Target, a cucumisin-like protein from rosids: MRSGILTSKSAGNSGPNSYTMKTVAPWYISGAATTVDRKFYTNLQLGNGQIIHGISVNTFSPTQNDYPLIYGGDVPAPGFNSSTSCDPTTIISKNYEEIDLETPYIAPFSSRGPNKVTSDILKPDIAAPGVDLLASWSPLSPISGVKGDLRLSIFNVVSGTSMACAHVTAAAVYLKSFHPGWSPAALKSALMTTATPLNPALNEDAEFAYGAGQINPWKAVYPGLVYDVGPNDYINFLCGQGYSAALLRIITGDNNTCTSSANARSVFNLNLPSFALSTVKSQDKDVTFGRTVTNVGLARSTYRAIVSNYSSSLNIEVVPDVLTFTSLGQRPSFTLRIQGTINADLVSFSLTWDDGTHQARSPVVVYAP

Starting minibinder, 75 residues: MKVIFNDGELSEETKEFIRKYGKEKIIEAAENLKEKAKKNGIAGALFQHNDDKFLLIFIYKPDDDSLFALPVLFS

The site joins an exposed target strand around Ala135 to a largely hydrophobic helical face running from Met163 to Tyr174, with Pro217 and Trp218 alongside. The binder's second strand pairs with the target strand, while its third and fourth cover the helix. Every structure described here, and every gain or loss in binding, is computed rather than measured.

What consequence does p.Leu55Val, in the binder's third strand, have for binding?

Prediction: Binding becomes stronger, and the replacement is kept. Leucine rests against target Met163, whereas valine meets Ala166 as well. The binder shifts, bringing its Val72 onto target Thr169 and its Lys61 off target Trp218. Valine's shape may fit this helix better.

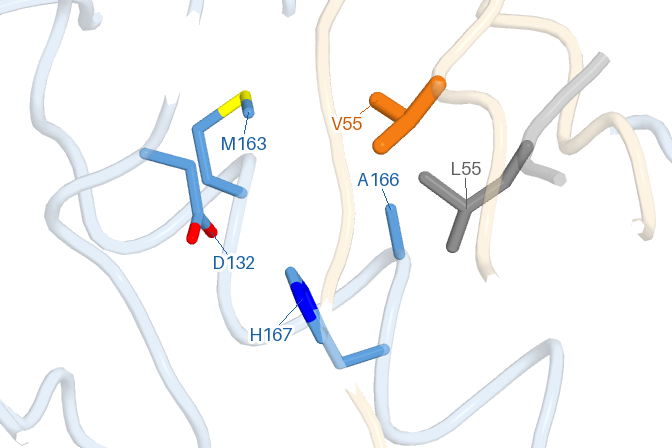
Binder p.Leu55Val beside target Met163 and Ala166, with the old side chain gray, the new one orange and target residues blue. In every panel, a dashed line is a polar contact in that particular model; the text goes by what most predictions agree on, which may be fewer bonds.

Which direction does binding move with p.Phe5Trp and p.Pro62Met?

Prediction: Sharply downward, so neither is kept. Binder Phe5 has no steady target contact beforehand, while loop residue Pro62 lies against target Trp218. Losing proline's rigid ring may matter, but the mutant cannot be placed reliably, leaving the cause open.

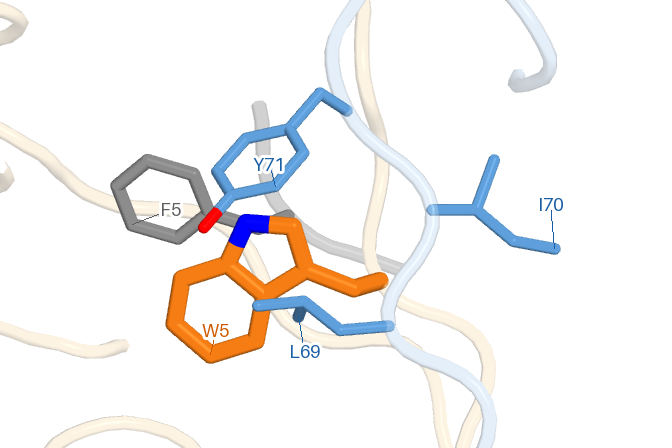
Binder p.Phe5Trp, laid onto the earlier pose, near target Leu69, Ile70 and Tyr71.

What do p.Lys61Arg and p.Leu70Val do to the interaction?

Prediction: They tighten it, and both carry forward. In the third strand, arginine keeps lysine's contact with target Tyr174 and adds Trp218, plausibly because its flat, charged tip suits aromatic rings. In the fourth, valine covers target Ala170 and Val173 just as leucine does. Either replacement could be responsible.

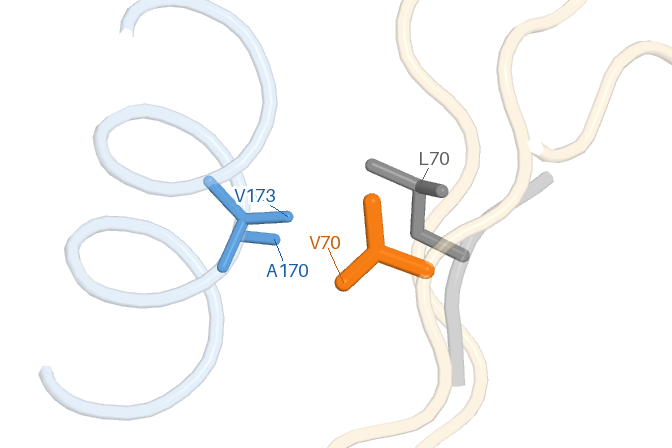
Binder p.Leu70Val beside target Ala170 and Val173.

What consequence do p.Val55Met and p.Phe74Leu have for binding?

Prediction: Binding becomes stronger, making this the best design so far. Flexible methionine retains target Met163 and Ala166, while loop residue 74 now grazes Met163 as well as Ser162 and Ala166. Binder Leu46 gains a backbone hydrogen bond to target Ser136, and binder Phe47 settles against that serine, although a salt bridge from binder Lys36 to target Asp132 disappears. The two replacements' effects cannot be separated.

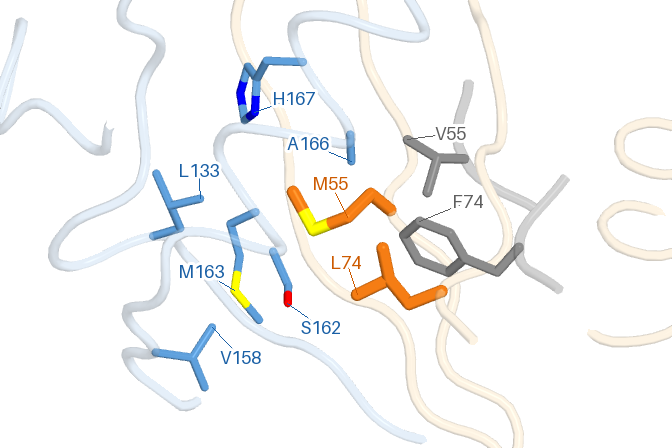
Binder p.Val55Met and p.Phe74Leu near target Ser162, Met163 and Ala166.

Which way does binding move with p.Glu31Lys and p.Met55Leu?

Prediction: Steeply downward, and both are dropped. Binder position 31, in the second helix, makes no steady contact with either charge. Leucine adds target Leu133 to Met163 and Ala166, but binder Ala45 leaves target Leu134. Having also lost to the smaller valine, leucine may be awkward in shape rather than size, though the charge reversal could contribute.

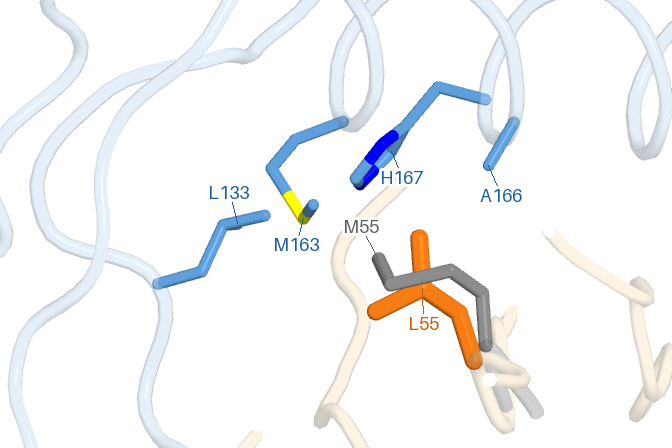
Binder p.Met55Leu near target Leu133, Met163 and Ala166, with the old binder laid onto the new pose.

What do p.Ile26Ser and p.Val72Lys do to the interaction?

Prediction: They loosen it and are set aside. Fourth-strand Val72 nestles against target Ala166, Thr169 and Ala170, whereas lysine only brushes Ala166. Binder Leu46 also loses its backbone bond to target Leu134. A charge probably suits this patch poorly, but Ser26, which like isoleucine lacks steady target contact, might unsettle the binder's helix.

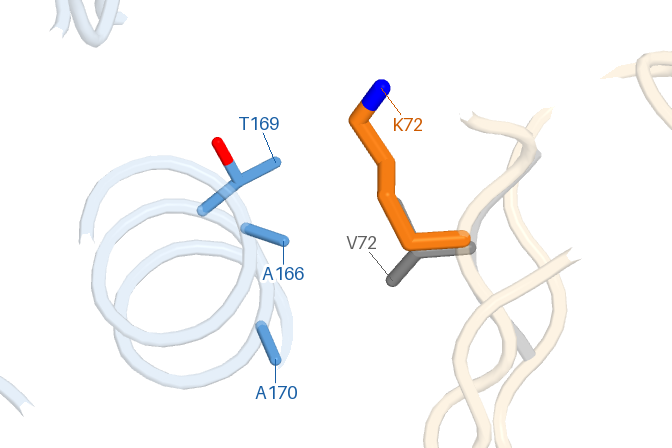
Binder p.Val72Lys beside target Ala166, Thr169 and Ala170.

What follows for binding from p.Phe47Asn and p.Asn50Ser?

Prediction: Binding becomes weaker, so the best design so far stands. Second-strand Phe47 leans on target Ser136, which the smaller, polar asparagine hardly reaches. Binder loop position 50 has no steady contact in either form. Reduced packing beside the paired strands is a possible cause, though it is not isolated.

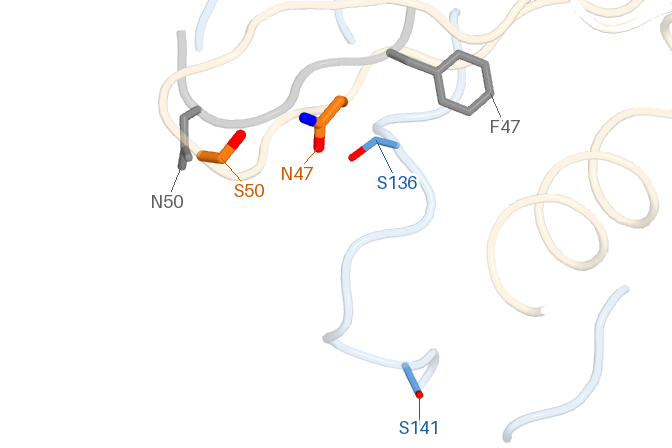
Binder p.Phe47Asn and p.Asn50Ser with target Ser136 and Ser141.

Which direction does binding take with p.Lys25Gln and p.Gly44Ser?

Prediction: Downward, and neither is retained. Binder helix position 25 loses its faint contact with target Ser136 and Ser153. Binder Gly44 hydrogen-bonds through its backbone to target His167, and serine both bonds to and presses against that histidine. However, binder Ile42 leaves target Pro217, and binder Ala45 leaves target Leu134. The added side chain may displace the second strand.

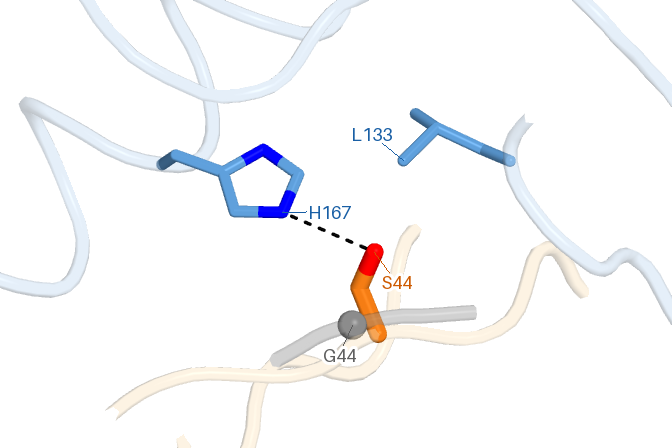
Binder p.Gly44Ser beside target Leu133 and His167.

How do p.Lys25Glu and p.Val72Thr affect the interaction?

Prediction: They loosen it and are discarded. Glutamate trades lysine's glancing contacts for target Pro139. Threonine keeps target Ala166 and Thr169 but loses Ala170. Since threonine is shaped like valine but polar, binder position 72 may prefer a hydrophobic residue, though neither replacement there is tested alone.

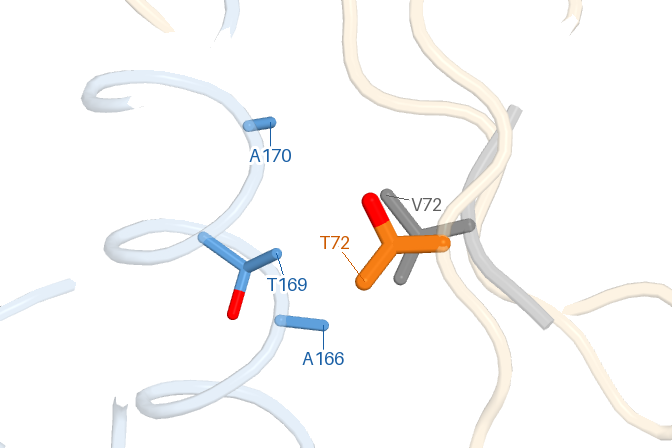
Binder p.Val72Thr beside target Ala166, Thr169 and Ala170.

What consequence do p.Ala45Lys and p.Leu46Pro have for binding?

Prediction: Binding becomes weaker, and both are rejected. Binder Leu46 forms backbone hydrogen bonds with target Leu134 and Ser136 and touches Ala135 and Val158. Proline keeps only Val158, probably because it lacks the amide hydrogen used in strand pairing. Next door, lysine merely skims target Leu134 through Ser136, whereas alanine sits against Leu134.

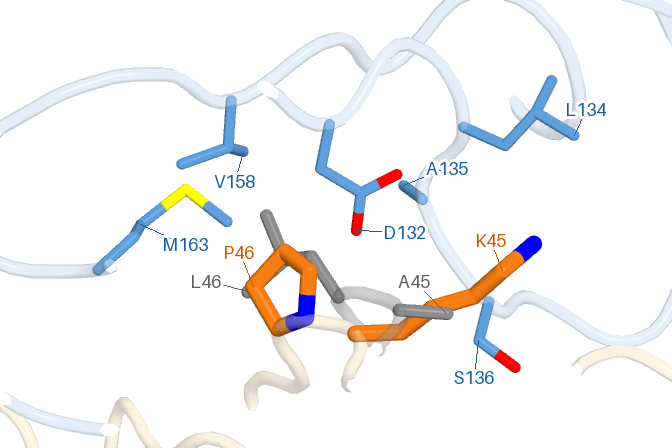
Binder p.Ala45Lys and p.Leu46Pro with target Leu134, Ala135, Ser136 and Val158.

Which way does binding move with p.Phe5Ala?

Prediction: Upward, giving a new best design so far. Neither side chain at this first-strand position steadily touches the target. Yet binder Glu9 and Leu10 now reach target Lys176 and Val173, respectively, while binder Phe47 leaves target Ser136. Removing bulk may let the nearby loop settle, which would fit the poor showing of the mutant carrying tryptophan here.

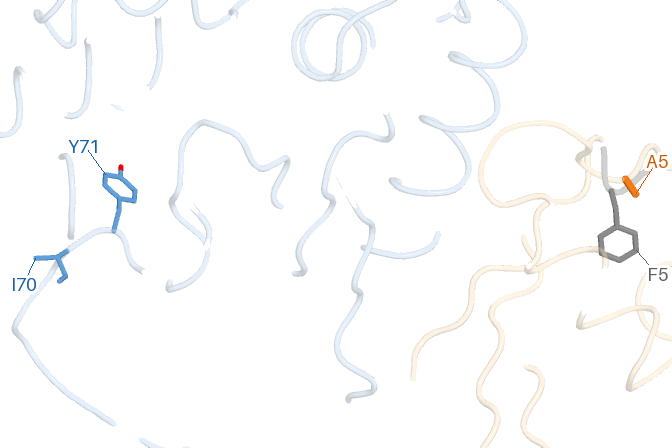
Binder p.Phe5Ala with target Ile70 and Tyr71.

What does p.Lys36Val do to the interaction?

Prediction: It loosens the interaction, so lysine stays. From the binder's second helix, lysine lies along target Phe40 and Tyr41 and hydrogen-bonds to the tyrosine. Valine keeps both aromatic neighbors and adds the target's own Val36, but forfeits the bond. Binder Glu9 and Leu10 also disengage. The extra packing apparently cannot compensate.

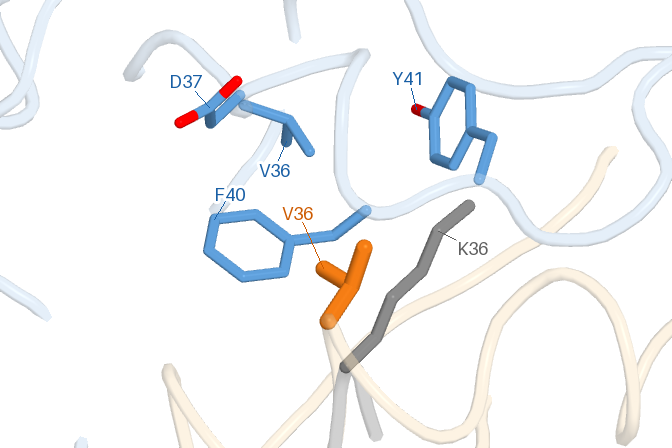
Binder p.Lys36Val beside target Val36, Phe40 and Tyr41.

What follows for binding from p.Asn50Tyr?

Prediction: Binding becomes much weaker, and asparagine remains. In its binder loop, Asn50 lightly touches target Ser138, Leu140 and Ser141, while tyrosine finds no steady partner. Binder Leu46 loses target Val158, and binder Glu9 and Leu10 lose their contacts too. The bulky ring may disturb the binder's seating, but the faint local contacts do not explain so large a drop.

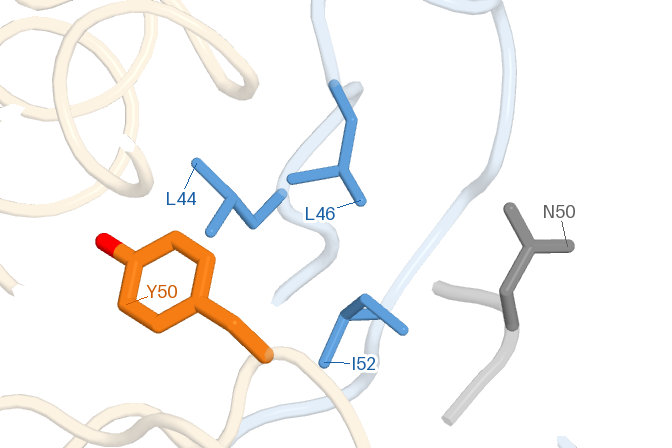
Binder p.Asn50Tyr with target Leu44, Leu46 and Ile52, the old binder laid onto the new pose.

Which direction does binding move with p.Phe68Val?

Prediction: Downward, so phenylalanine is retained. Both side chains reach target Tyr174 from the fourth strand, but valine presumably offers its ring less surface. Despite new contacts elsewhere, the shifted binder loses those of its Glu9 and Leu10, and its Ile59 leaves target Ala170.

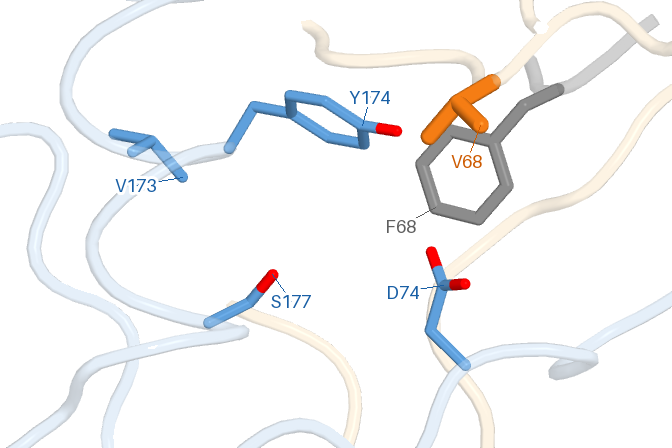
Binder p.Phe68Val beside target Val173, Tyr174 and Ser177.

The best design overall carries p.Phe5Ala, p.Leu55Met, p.Lys61Arg, p.Leu70Val and p.Phe74Leu. It is predicted to bind far better than the start, with a confidently modelled interface.

Final sequence: MKVIANDGELSEETKEFIRKYGKEKIIEAAENLKEKAKKNGIAGALFQHNDDKFMLIFIYRPDDDSLFAVPVLLS

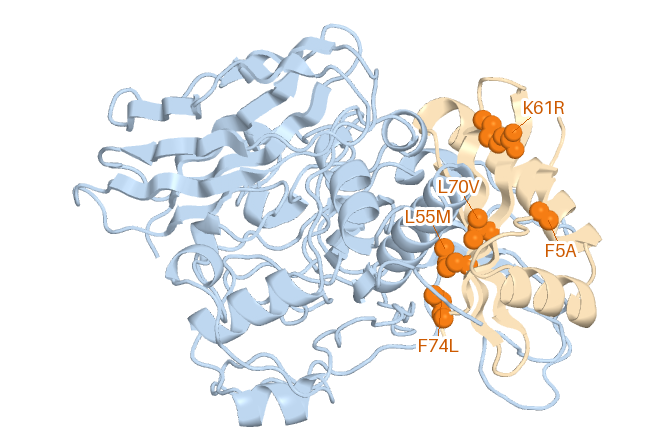
The final complex, with the target pale blue, the binder pale orange and side chains that differ from the start as orange spheres.

Against this target, the predictions favor a binder strand whose Leu46 and Gln48 backbones pair with target Leu134, Ser136 and Ser138, preceded by small Gly44 and Ala45. Over the target helix they favor hydrophobic binder side chains: Ile42, Met55, Ile57, Ile59, Val70 and Val72. Target Tyr174 is matched by the binder's aromatic Phe68 and long Arg61, and target Trp218 by binder Pro62. Binder Lys36 supplies both packing and a hydrogen bond at target Tyr41, and a small residue at binder position 5 appears to help indirectly.

Single replacements in the binder argue against leucine at 55, valine at 36 or 68, and especially tyrosine at 50. Paired replacements warn, less certainly, against serine at 44, lysine at 45, proline at 46, giving up Phe47 or Pro62, and a polar or charged residue at 72.